The target, a DUF2624 domain-containing protein from the Terrabacteria group: MFQLIKNYVSKMKIEDVRKFALKNGIELSDSELDFVYRFVKKNYEALYANPNIDLSKYKNHFSEENYQKIMKLVTEYKAKYLGM

The starting nanobody, numbered sequentially along its chain: QVQLQESGGGLVQAGGSLRLSCAVSGITVSKNGMYWYRQAPGKQRELVAIIIPGIPPMYADSAKGRFTISRDNTKNTVYLQMDNLKPEDTAVYYCNAAAYGRRYWGQGTQVTVSS

Structure prediction before any mutation:
Amino acid sequence: MFQLIKNYVSKMKIEDVRKFALKNGIELSDSELDFVYRFVKKNYEALYANPNIDLSKYKNHFSEENYQKIMKLVTEYKAKYLGM
Amino acid sequence: QVQLQESGGGLVQAGGSLRLSCAVSGITVSKNGMYWYRQAPGKQRELVAIIIPGIPPMYADSAKGRFTISRDNTKNTVYLQMDNLKPEDTAVYYCNAAAYGRRYWGQGTQVTVSS
């Protein structure tokens, strides 16, 4: 599992994040997109190791609307696709 | 109730091909994470392939280029096409689904590759 995630993240481009967000009804500003892209690139190992990590400390990087959508997406994605 | 039933295993000579099927009920394969694992005798269960909506299928290095995961949404079934089989592919193959914050397992199907 982790090696496959590592390979995907290593090839992930900023445009992939924008497309994924739009597919899920989330229109990120340029600053929000940059933050999400950099955050995933830096922290995917920590996110894999601790799926219950508290993401609320990052909410100030987003509009309230986008923060709520992102948190809902993360929760649903874990349950539906990762069994978490 | 989520249920997974594998089929299509058997005995095949090296270089041959098999297609495994996983019939799924209780969830929709097009809307959930679906996985193939295998476990060879005396070894830990290992991930072989992943299909998740919205991203390309992913494969373990041992499977890359030889195995293909796919799904048929009308039959609610996931497949593992295995080509150019090798004796080291001999294992019980398990279908797995991620749903409702949990993992669900089939009972497995035996694949035996003879030289």
């Amino acid at each position: 599992m982790f090696q496959l995630i590592k390979n995907y993240v290593s090839k992930m481009k900023i445009e992939d994040v924008r497309k994924f967000a739009l597919k899920n009804g989330i229109e990120l500003s340029d600053s929000e997109l940059d933050f999400v892209y950099r955050f995933v690139k830096k922290n995917y190992e920590a996110l894999y190791a601790n799926p219950n990590i508290d993401l609320s400390k990052y909410k100030n990087h987003f509009s309230e609307e986008n923060y709520q959508k992102i948190m809902k997406l993360v929760t649903e994605y874990k349950a539906k696709y990762l069994g978490m | 109730q989520v249920q997974l039933q594998e089929s299509g295993g058997g005995l095949v000579q090296a270089g041959g091909s098999l297609r495994l099927s996983c019939a799924v009920s209780g969830i929709t394969v097009s809307k959930n994470g679906m996985y193939w694992y295998r476990q060879a005798p005396g070894k830990q269960r290992e991930l072989v392939a992943i299909i998740i909506p919205g991203i390309p299928p992913m494969y373990a290095d041992s499977a890359k280029g030889r195995f293909t995961i796919s799904r048929d949404n009308t039959k609610n079934t996931v497949y593992l096409q295995m080509d150019n089989l090798k004796p080291e592919d001999t294992a019980v193959y398990y279908c797995n689904a991620a749903a409702y914050g949990r993992r669900y397992w089939g009972q497995g199907t035996q694949v035996t590759v003879s030289s």

The site was mostly helical and drew on both ends of the target's sequence. At the start, the nanobody's L47, I50, I55 and M58 covered a patch formed by target M1, L4 and Y8, while all three CDR loops gathered around target residues A79 to L82. Every structure and binding outcome here was computed, and none was measured in an experiment.

Against the starting nanobody, G54D+A98M was predicted to make a better binder. In CDR2, glycine had only grazed target K23, whereas aspartate packed against F20 and K23 and hydrogen-bonded to Y77. An acid beside a lysine plausibly helped, especially as the CDR3 edit gave up alanine's packing on target Y81 and L82, though neither edit was tested alone. This design became the current lead.

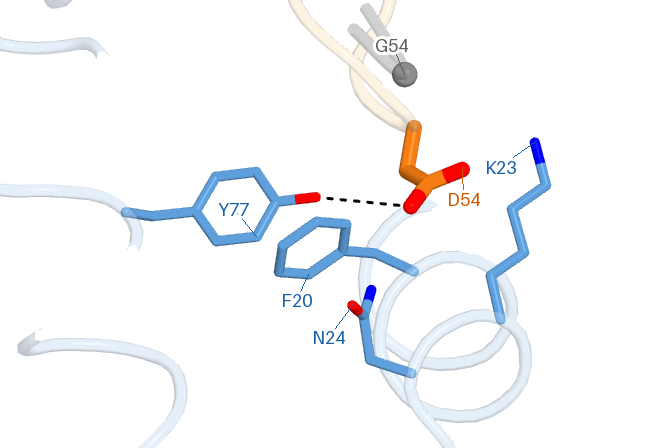
G54D near target F20, K23, N24 and Y77, with the old side chain in gray, the new one in orange and target residues in blue. Only one of the repeated predictions is pictured each time, with dashes for its possible hydrogen bonds; the text follows the consensus of the predictions, so the two can differ.

For G33N+Y35N+I50V, the predicted change in binding was a steep drop, with no reliable placement on the target. In the lead, CDR1's Y35 hydrogen-bonded to the backbone of target Y81, and CDR2's I50 covered M1 and L4. Shorter replacements may have fallen short of both.

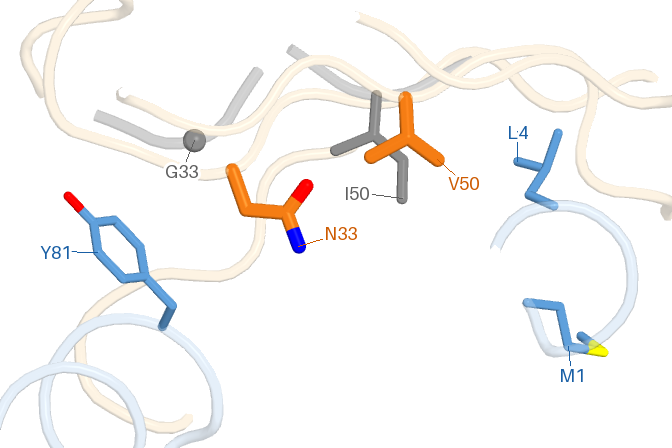
I50V and G33N with target M1, L4 and Y81.

With Y35W+P53S+I55R, the modelled grip loosened drastically, and the binding position became uncertain. Tryptophan lacked Y35's hydroxyl, serine removed a proline ring resting on target Y81, and arginine brought charge to where I55 had nestled among target Y8, F20 and Y77. Any of these could have been costly.

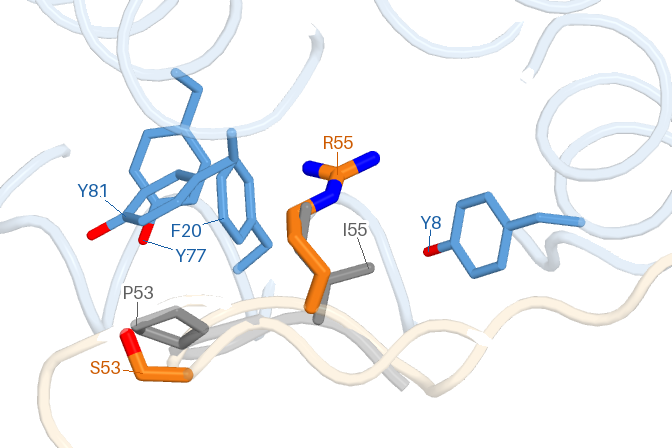
I55R and P53S overlaid on the earlier design's pose, with target Y8, F20, Y77 and Y81.

The D54V+P56L+Y59L variant lost much of its predicted affinity and found no convincing pose. Valine could not reproduce D54's hydrogen bond to target Y77. The other edits altered CDR2 where P56 touched target Y8 and where Y59's backbone bonded to N7.

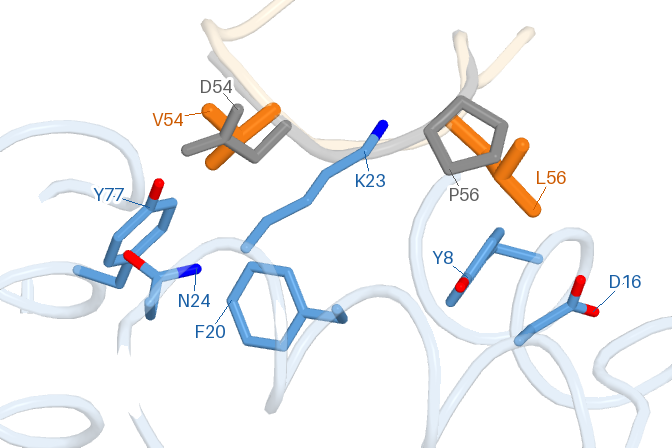
D54V and P56L overlaid on the earlier design's pose, with target Y8, F20, K23 and Y77.

The computed consequence of P53I+D54H+Y59V was severely weakened binding, without a dependable complex. Besides packing on target Y81, P53 had made a backbone hydrogen bond to Y77. Losing its rigidity along with the neighboring acid may have unsettled the loop.

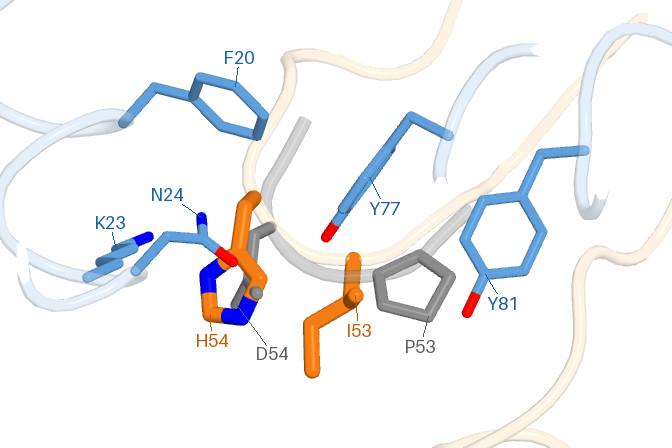
D54H and P53I overlaid on the earlier design's pose, with target F20, K23, Y77 and Y81.

The complex bearing D54Q+I55Y was predicted to be far looser than the current lead's, and its geometry was unresolved. Glutamine removed the negative charge near target K23, while tyrosine may have been too bulky for the space among Y8, F20 and Y77.

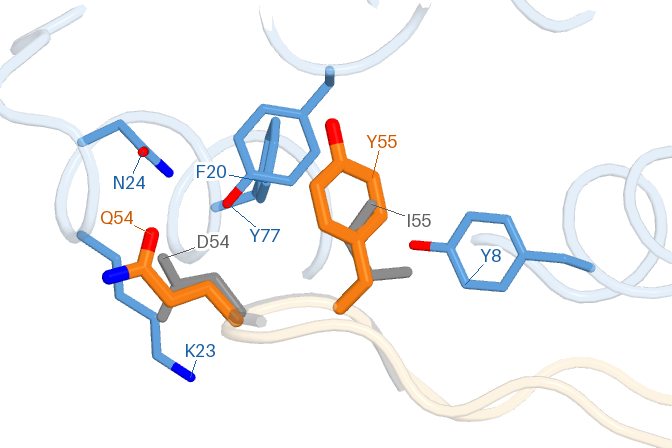
I55Y and D54Q overlaid on the earlier design's pose, with target Y8, F20, K23 and Y77.

Against the current lead, I52L+Y59I was predicted to leave a much poorer binder, with no trustworthy pose. I52 had packed on target Y81, and leucine was a modest change of shape. Y59's bond to target N7 used its backbone, which isoleucine also has, so the contacts offered no clear explanation.

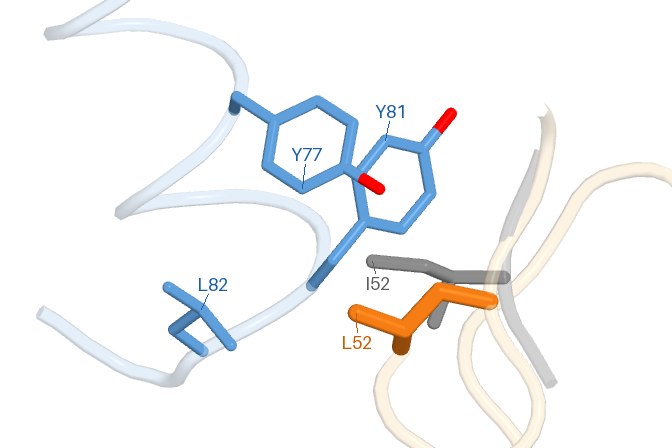
I52L with target Y77, Y81 and L82.

For G33T+Y59L, predicted binding fell sharply, and the nanobody again had no settled position. G33 had only brushed target Y81, but glycine can fit where larger residues cannot. Every design replacing Y59 had now fared badly, hinting that its ring supported the loop, though it was never changed alone.

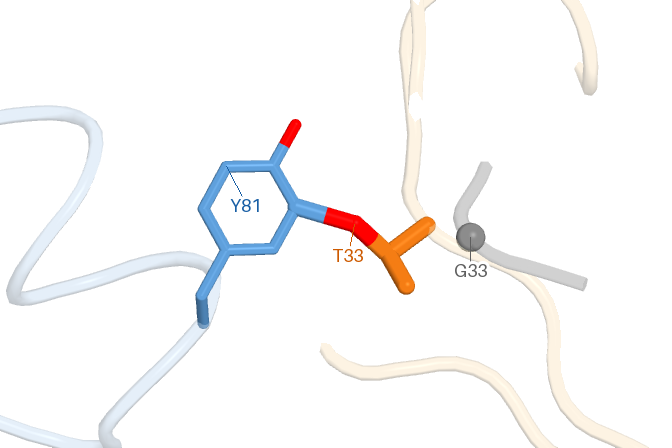
G33T with target Y81.

The modelled grip of G33N+D54G slackened greatly, leaving no credible pose. Restoring glycine at 54 removed the side chain that met target F20, K23 and Y77. The starting nanobody had docked with that glycine, however, so suspicion also fell on the asparagine at 33.

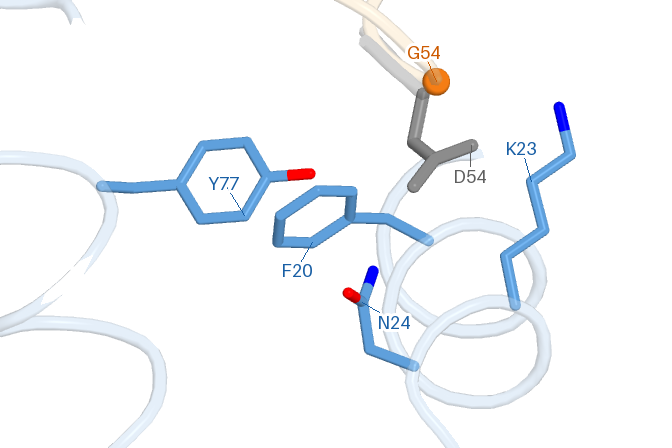
D54G overlaid on the earlier design's pose, with target F20, K23, N24 and Y77.

The I55L+P56Y variant gained a great deal of predicted affinity. Leucine kept isoleucine's aromatic partners, target Y8, F20 and Y77. Where proline had touched only Y8, tyrosine packed on Y8, M12 and D16 and hydrogen-bonded to the backbones of Y8 and M12, suggesting that its ring and hydroxyl suited this edge of the site. The nanobody's D54 also gained a bond to target N24, and its K64 bonded to N7 and no longer sat close to the like-charged K11. This design became the current lead.

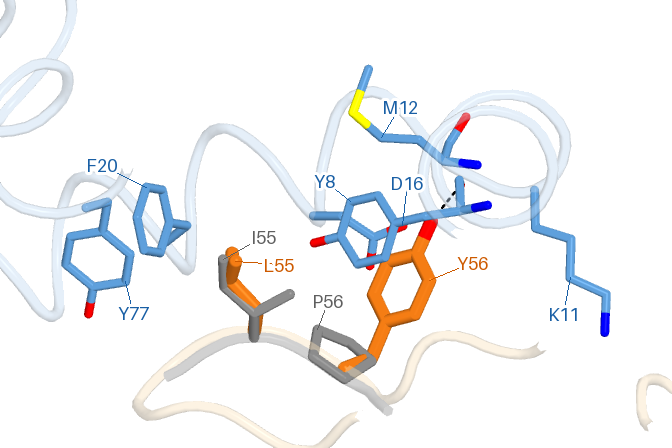
I55L and P56Y with target Y8, M12, D16, F20 and Y77.

The computed result of K31R+R102V was essentially preserved binding. Lysine and arginine at CDR1 position 31 both only skimmed target Y81, and neither residue at CDR3 position 102 made lasting contact. The edits were not kept.

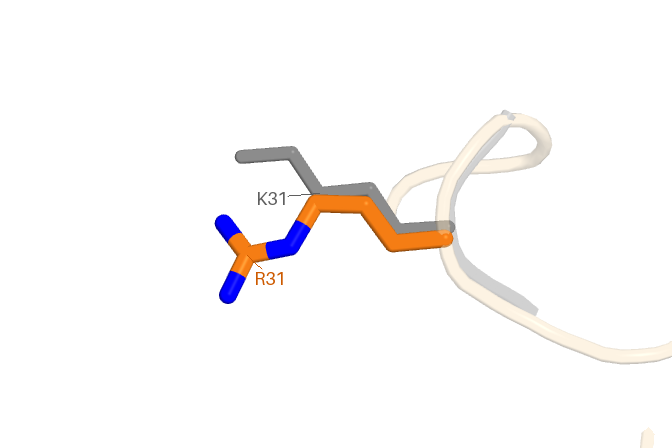
K31R, with no target residue close enough to draw.

The complex bearing T28A+M34L was predicted to be about as tight as the current lead's. Neither CDR1 position engaged the target steadily before or after, which probably explained the indifference. The lead stayed as it was.

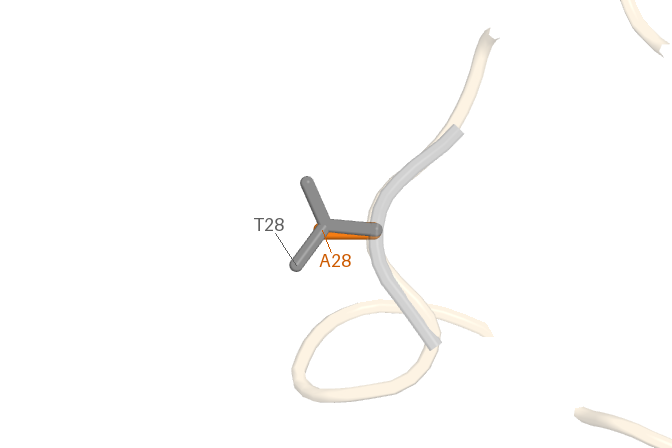
T28A, with no target residue close enough to draw.

Against the current lead, N32A+I52L+Y100E was predicted to yield a better binder. In CDR3, Y100 had made no steady contact, but glutamate packed against target K80, a sensible pairing of charges. L52 kept target Y77 and traded Y81 for L82, while position 32 remained marginal. The nanobody's M98 picked up Y81 and its G101 formed a backbone bond with K80, although D54 lost its bond to Y77. All three edits entered the new lead, sharing the credit. Leucine was evidently acceptable at 52, making Y59I the likelier problem in their earlier pairing.

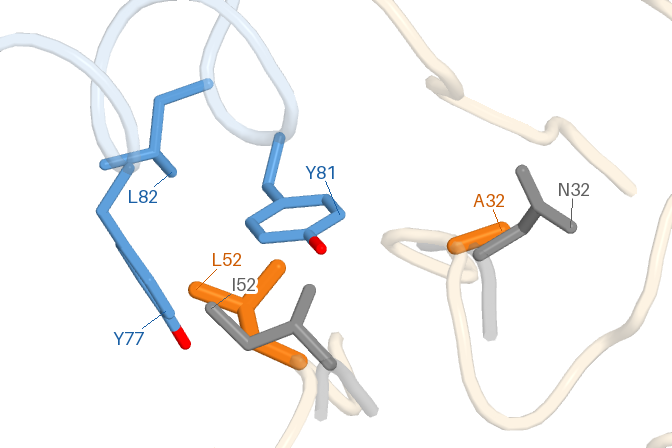
I52L and N32A with target Y77, Y81 and L82.

For Y35K+I50K, the predicted change was a large loss of binding, with no well-defined complex. Two positive charges replaced the residues that bonded to target Y81 and covered M1 and L4. Burying lysines against such an oily surface would probably be expensive.

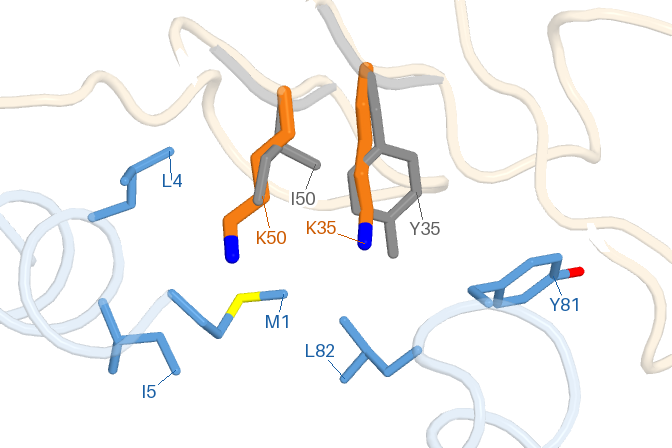
I50K and Y35K overlaid on the earlier design's pose, with target M1, L4, Y81 and L82.

With Y35F+D54N+L55I, the modelled grip weakened greatly, although the nanobody still docked. Lacking a hydroxyl, F35 lost the bond to target Y81's backbone. N54 still packed on F20 and K23 but lost the bond to N24, and I55 kept leucine's partners. The nanobody's L52 also slipped off target Y77. The missing hydrogen bonds were plausible causes, though the edits could not be separated.

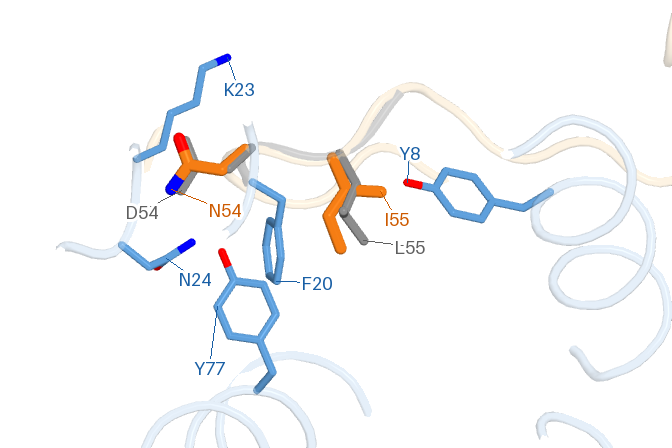
D54N and L55I with target Y8, F20, K23, N24 and Y77.

The Y35H+I50V+L55Y variant lost predicted affinity heavily and could not be placed with confidence. Histidine may not have reached target Y81's backbone, valine offered less cover for M1 and L4, and tyrosine again risked crowding Y8, F20 and Y77.

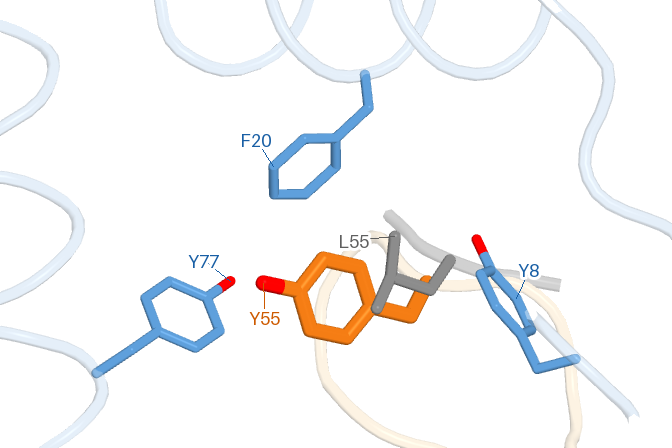
L55Y with target Y8, F20 and Y77.

The computed consequence of Y56P+E100G was weakened binding. Proline retained only the packing on target Y8, forfeiting M12, D16 and both hydrogen bonds, while glycine scarcely met K80. The nanobody's Y35 gained contact with target M1, but D54 and K64 lost their bonds to N24 and N7, and L55 left Y8. This supported the inferred value of Y56 and E100 without isolating either.

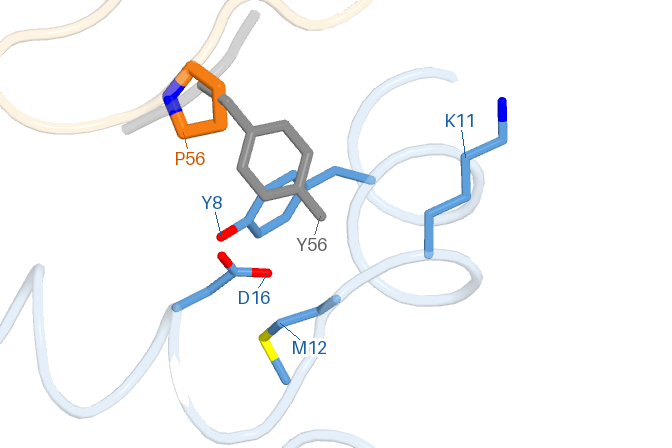
Y56P with target Y8, K11, M12 and D16.

The best design overall carried N32A+I52L+G54D+I55L+P56Y+A98M+Y100E. It had a confidently modelled interface and was predicted to bind far better than the starting nanobody.

Its sequence: QVQLQESGGGLVQAGGSLRLSCAVSGITVSKAGMYWYRQAPGKQRELVAIILPDLYPMYADSAKGRFTISRDNTKNTVYLQMDNLKPEDTAVYYCNAMAEGRRYWGQGTQVTVSS

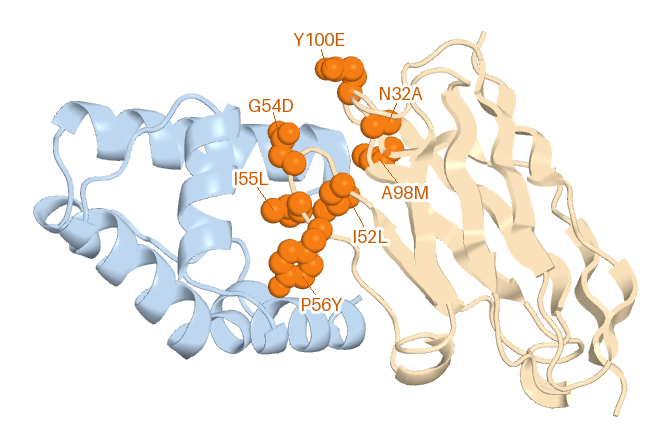
The whole final complex, with the target in pale blue, the nanobody in pale orange and side chains that differ from the start as orange spheres.

For this target, the predictions favor an interface centered on CDR2. It had proline at 53 against target Y81, leucine at 52 against Y77 and L82, and a medium aliphatic residue at 55 among Y8, F20 and Y77. Aspartate at 54 met target K23 and N24, and tyrosine at 56 supplied both packing and hydrogen bonds around Y8 and M12.

Around that core, the favored design kept hydrophobic L47, I50 and M58 over target L4 and its neighbors, with Y35 bonded to the backbone of Y81. Its Y59 backbone and framework residues D61 and K64 made polar contacts with target Q3 or N7. In CDR3, M98 rested on target Y81, while E100 and G101 engaged K80.

The predictions argue against replacing Y35, I50, P53, D54 or Y59, enlarging G33, or putting an aromatic or charged residue at 55, although each warning rests on combined edits. The changes tried at nanobody positions 28, 31, 34 and 102 made little predicted difference.